Side-chain substitutions in a minibinder against thioredoxin

The target is thioredoxin: MANDINASDWEQKVMNSDKPVVVDFWHEQCVWCQRLNPVYEELSNEYDEASFLKLNGRAGPENMELSQKLGIMGTPTMKIFCQGREVGEIVGFRDKNNLKSEIDNLLGESEECLTQSSKV

The starting binder has 89 residues: MSKVTEELLEELAKVMERAIYYARRSGNKASDSEKQEQARKVLEAFRKGDLEKAKKEFSEFLFLYMSAQQYEVSKELYKEFKDILRRAQ

Computed backbone of the complex, before any changes:
């Protein structure tokens, strides 16, 4: 299940997460975001040891400000965090198989993610 | 402390014209009027010498109206924008 968050949730749900975190930066007027949404939701149900979150940059000024600080220059953009550190990003739409492959590669390439996933 | 000149303002206007050109082709549901208004906010903030606000409004334009499929264009536009801001300091 992909969960909506706001900037006020960032510290607890992303920085202090005890699992790897994927965050989809999106908004309602982005057509490619709308195409990604069902793919992202389906994929989110296939990961037990990673959190899938969504941050809507149009849902409030603090969400926009956070997205800007993270350097988002177009939507959709997904960022992956492990142990509170950004370990990679996926810029643009992917179908399910490609998205899964890219996420798995990023999780598998980062020591922060491997340590977090192998269970501290 | 800002040094906003007519030359820099004209350069920024050209950056925003290009940004709108690509935003119209991004697969975005926002009206052209909305995109134009956001571009106007960037230019107005810059004209007033409020460089931090200009940066915020420009970054907002990119987030709202550029597709991630246009990522290389967004990076180029941002680089040009940052250069204009630097020269206005």

The site includes a ridge formed by target H27 to W32, a helix bearing target M64, S67 and Q68, and a loop from target I72 to P76, beside V91. The binder meets it mainly with its third and fourth helices and two loops. All structures and binding effects here are computed estimates, which only experiment could confirm. Each candidate is compared with the incumbent, the best design so far, and substitutions always refer to the binder.

The first candidate is L62R/Q69M. Binder L62 rests on target M73, and binder Q69 on target W32. The pair ranks far lower. The arginine still meets M73 and the methionine extends to target G92 and F93, but binder M66 loses its backbone hydrogen bond to target T75. A charge may suit the nonpolar M73 poorly.

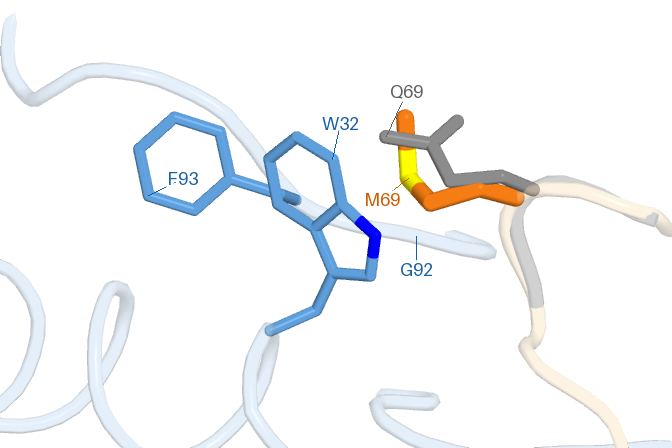
Q69M beside target W32, G92 and F93, with the old side chain gray, the new one orange and target residues blue. The close-ups each come from a single predicted structure, whose polar contacts are dashed; the discussion ignores those that don't recur across predictions.

In K29Q/L62I, the lysine being replaced lies against target Q29 and V31, with a backbone bond to the former, while the leucine touches target M73. This candidate underperforms in silico. The glutamine adds a hydrogen bond to target Q34, yet the bond between binder M66 and target T75 disappears. Isoleucine keeps the M73 contact, but its branching near the backbone may alter the fit.

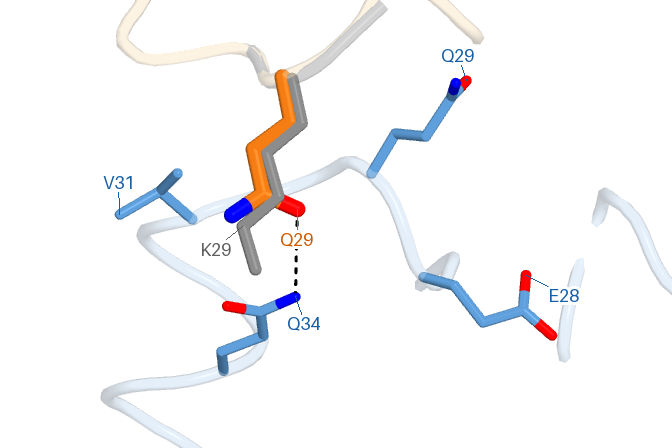
K29Q with target E28, Q29, V31 and Q34.

L62H/S67E changes the same leucine on target M73, along with a serine that only grazes target W32, G74 and T75. It ranks lower. The glutamate reaches W32, but the histidine makes little contact with M73, suggesting that a polar ring covers methionine less well than leucine does.

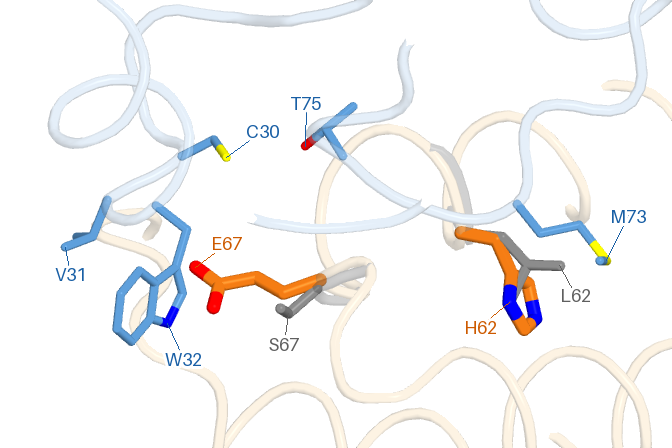
S67E and L62H near target C30, V31, W32, M73 and T75.

L62N/A68Y pairs another replacement over target M73 with one at binder A68, which sits against target T75, P76 and V91 and bonds to the T75 backbone. The result falls far below the incumbent. Asparagine still touches M73. Tyrosine keeps the backbone bond but leaves P76, lying against target W32, V91, G92 and F93, perhaps because the ring cannot fit where the methyl group did.

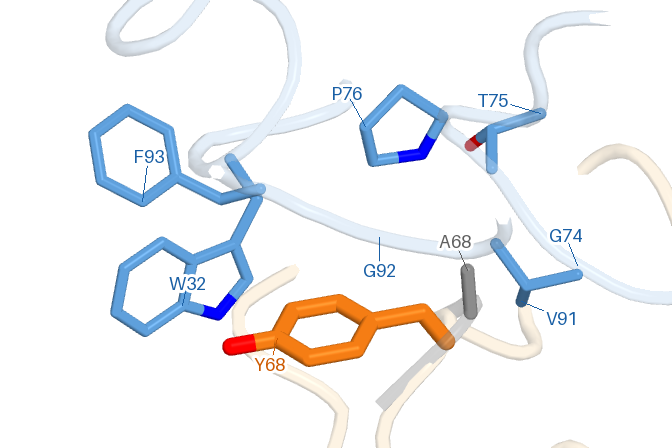
A68Y among target W32, G74 to P76 and V91 to F93.

A68D/S74M alters that alanine on target T75, P76 and V91, and a serine that touches target M73 and bonds to its backbone. It underperforms severely in silico. No reliable bound arrangement emerges, so any explanation is tentative, but burying a carboxylate there would probably be costly.

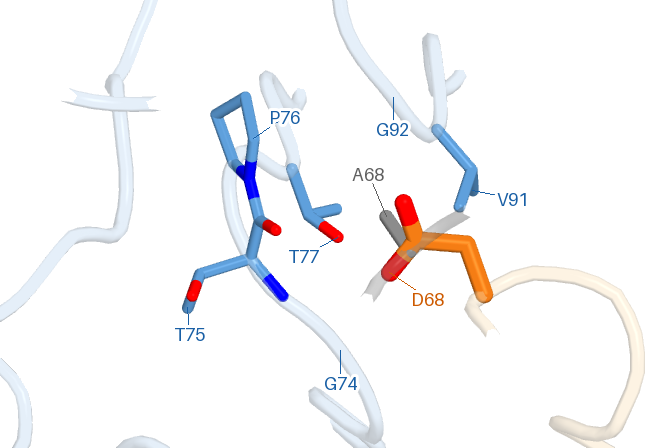
A68D with target G74 to T77, V91 and G92.

F63L/A68N combines a change at the same alanine with one at binder F63, whose ring nestles among target H27, G57, M64, S67, I72 and T75. The ranking drops sharply. Leucine retains only M64, S67 and I72, apparently underfilling the pocket. The asparagine finds hydrogen bonds to target G74, P76 and T77, but both it and binder M66 lack the earlier backbone bonds to T75.

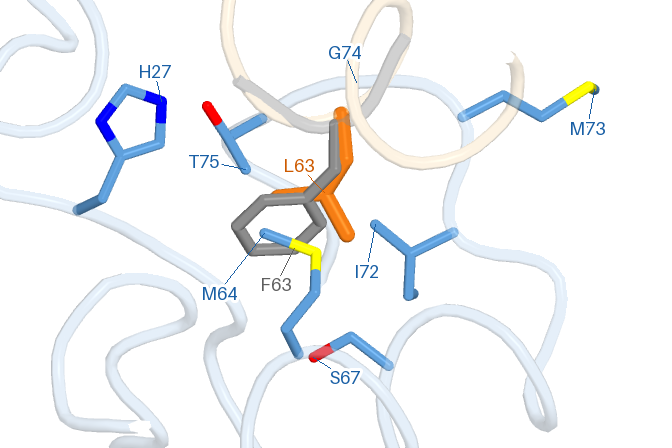
F63L with target H27, M64, S67 and I72 to T75.

F63Y/A68V enlarges both the ring in that pocket and the side chain beside target P76. This candidate also ranks much lower. Tyrosine keeps the ring's contacts and bonds to the backbone of target W26 and G57, but binder positions 66 and 68 again lose their bonds to target T75. Valine may hold the two backbones apart, although the added hydroxyl could also be responsible.

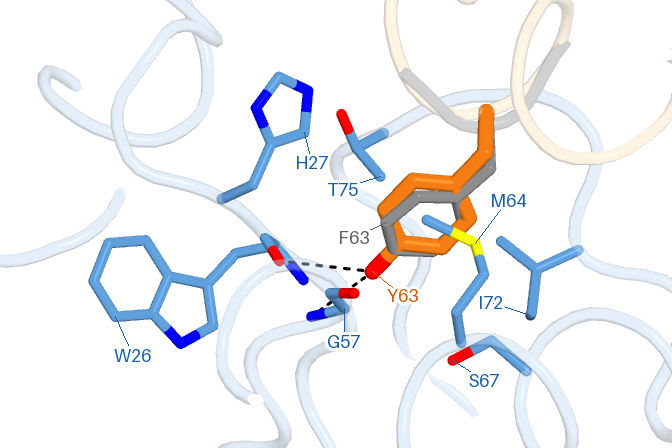
F63Y with target W26, H27, G57, M64, S67, I72 and T75.

Next comes L64Q/Y65D. Binder L64 leans on target R58 and M64 and makes a backbone bond to target H27, while binder Y65 just brushes R58. The candidate ranks far lower, and its position on the target cannot be predicted with confidence. Making both large side chains polar may weaken the interface or the binder's own fold.

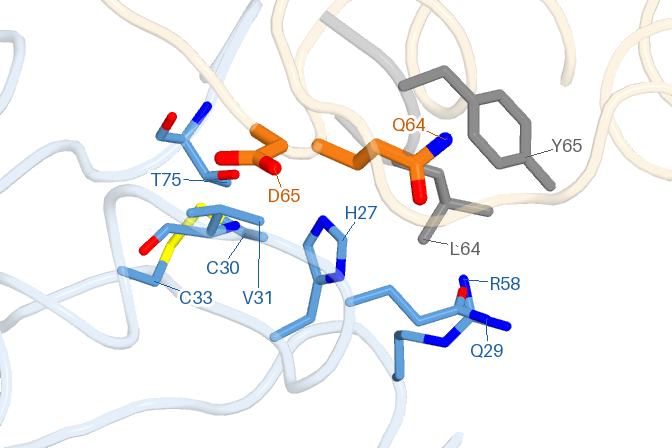
L64Q/Y65D laid onto the incumbent's pose, with target H27, Q29, C30, V31, C33, R58 and T75.

E60L/L64A replaces two residues that both touch target M64. It underperforms by a wide margin in silico. The new leucine keeps that contact, but the alanine reaches only target R58 and loses the bond to target H27. A methyl group is probably too small here.

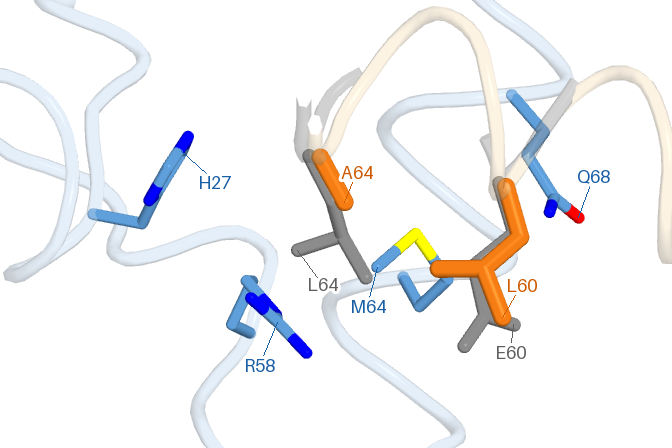
L64A and E60L with target H27, R58, M64 and Q68.

G27F/S59H changes a glycine bonded to the backbone of target V31 and a serine lying against target Q68. It outperforms the incumbent in silico and takes its place. The phenylalanine gives up the backbone bond but covers target V31, W32 and R35, while the histidine stays on Q68. Added surface contact at either position could explain the gain, which comes despite a lost salt bridge between binder E34 and target R58.

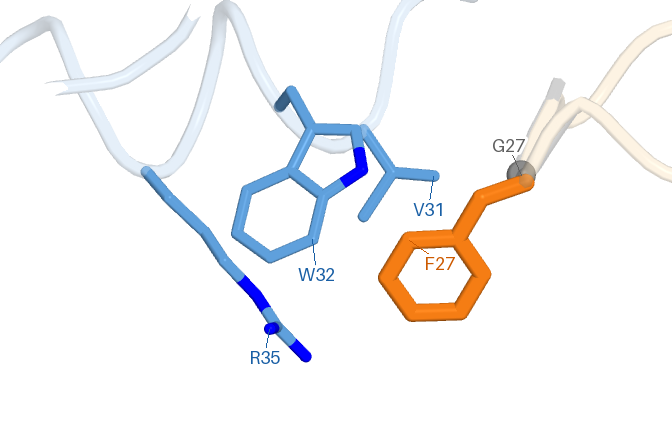
G27F with target V31, W32 and R35.

On this background, K29L/E60K replaces the lysine on target Q29 and V31 and the glutamate on target M64. The ranking is essentially unchanged, and the incumbent stays. Both new residues keep the old contacts, which suggests that these depend on backbone and side-chain carbons more than on charge.

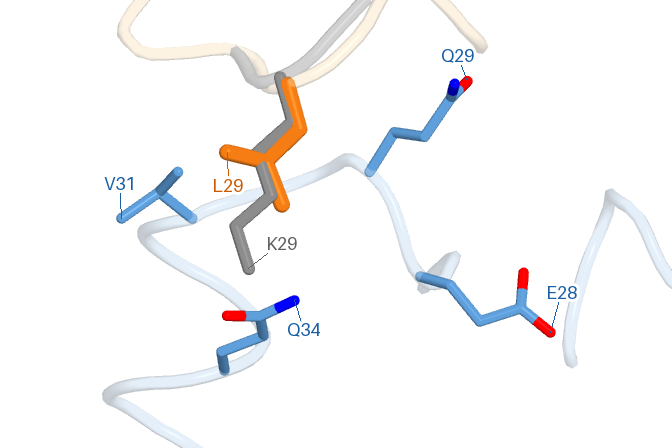
K29L with target E28, Q29, V31 and Q34.

F27T/E34I removes the ring over target V31, W32 and R35, and a glutamate now hydrogen-bonded to target Q29. It ranks far lower. Threonine touches only V31, and isoleucine makes no lasting contact with the target. Either loss may matter, as may the effect of these branched residues on the binder's shape.

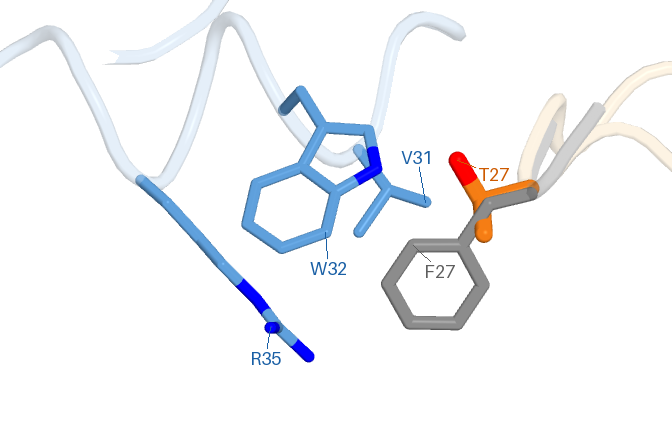
F27T with target V31, W32 and R35.

K56Y/L64F puts aromatic rings in place of a lysine that skims target Q68 and the leucine on target H27, R58 and M64. The candidate underperforms in silico. Tyrosine gains contacts with target M64, E65 and Q68, and phenylalanine adds target G57, so the contacts do not explain the decline.

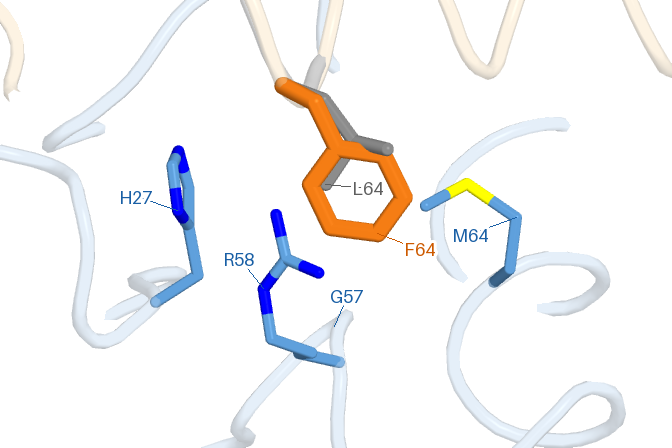
L64F with target H27, G57, R58 and M64.

K29L/A68G revisits the lysine on target Q29 and V31 and the alanine against target T75, P76 and V91. It ranks higher and becomes the incumbent. Leucine preserves the lysine's contacts, and glycine keeps only the backbone bond to T75. Elsewhere, binder F27 gains a backbone bond to target V31 and binder Q69 reaches target G92. Since K29L made no evident difference alongside E60K, glycine is the likelier contributor, perhaps by letting the loop settle, though neither substitution is tested alone.

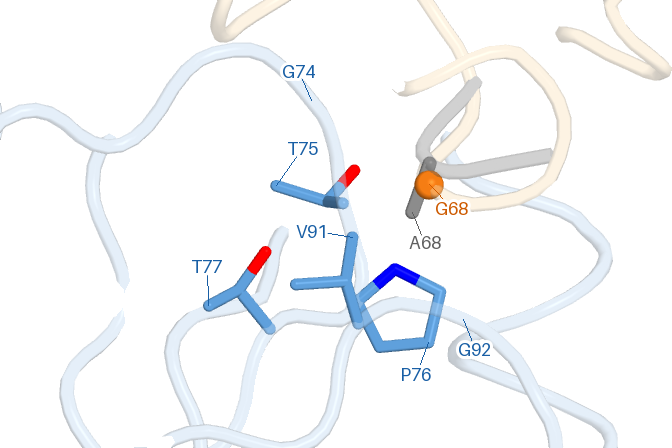
A68G with target G74 to T77, V91 and G92.

F27G/K56R takes away the ring now resting on target V31 and W32 and replaces the lysine at the edge of target Q68. It ranks level with the incumbent, which is retained. Glycine keeps the backbone bond to V31, and arginine makes one to Q68. The ring thus appears dispensable here, unless the arginine offsets its loss.

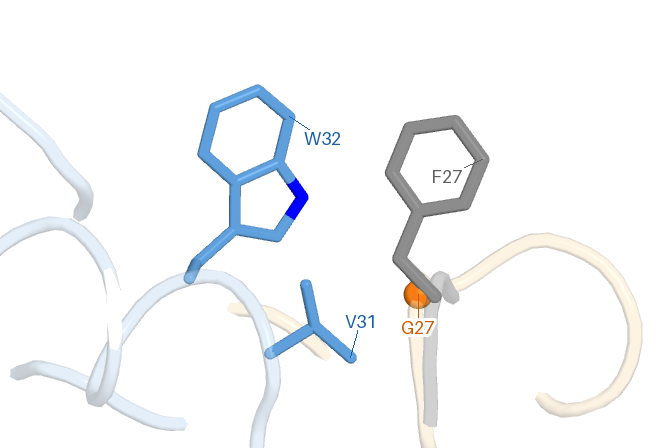
F27G with target V31 and W32.

A30F/Y71P changes an alanine in slight contact with target Q29 and a tyrosine that lies on target M73 and V91 and hydrogen-bonds to target E89. The two designs rank about equally, so the incumbent stands. Phenylalanine meets target H27, Q29 and R58, while proline retains only V91. A gain on one side may balance a loss on the other.

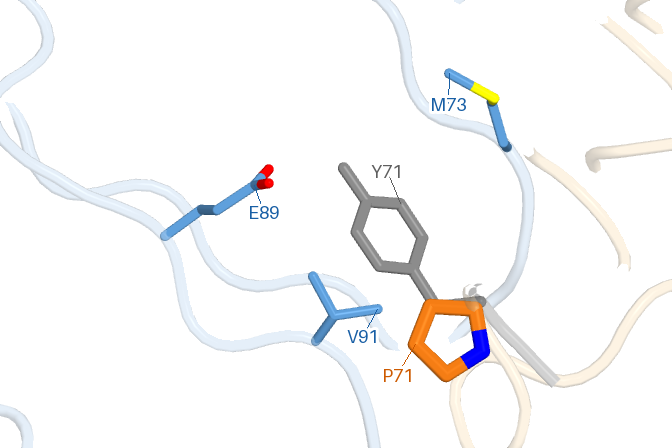
Y71P with target M73, E89 and V91.

The best design overall carries G27F/K29L/S59H/A68G and ranks higher than the start, with a confidently predicted interface: MSKVTEELLEELAKVMERAIYYARRSFNLASDSEKQEQARKVLEAFRKGDLEKAKKEFHEFLFLYMSGQQYEVSKELYKEFKDILRRAQ

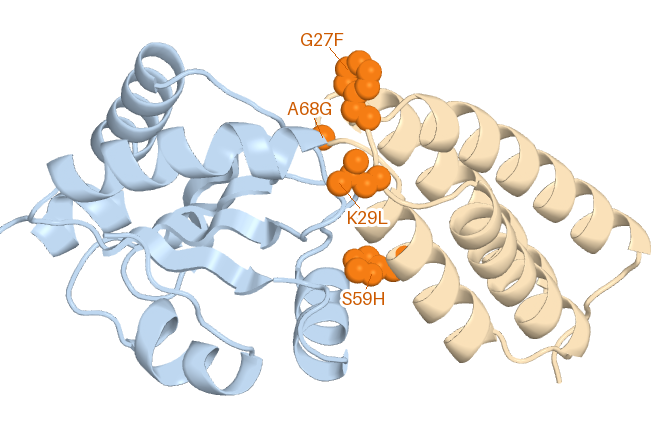
The final complex, with the target pale blue, the binder pale orange and side chains that differ from the start as orange spheres.

Because the substitutions come in pairs, the preferences of single positions remain inferences. The predictions favor a nonpolar core, with binder F63 in the pocket between target H27 and I72, binder L64 against target R58 and M64, and binder L62 on target M73, which binder S74, K75 and Y78 also surround. Every candidate that replaces L62, F63 or L64 ranks lower. They also favor backbone bonds from binder 66 and 68 to target T75, with glycine or alanine at 68 and nothing larger.

The rim appears more tolerant. Binder 27 accepts phenylalanine or glycine beside target V31, binder 29 accepts leucine or lysine, and binder 60 accepts either charge. Histidine at binder 59 suits the site in the final model, bonding to the backbone of target S67, Q68 and I72. The predictions disfavor extra bulk or hydrogen bonds gained at the expense of the core's fit or the backbone pairing with target T75.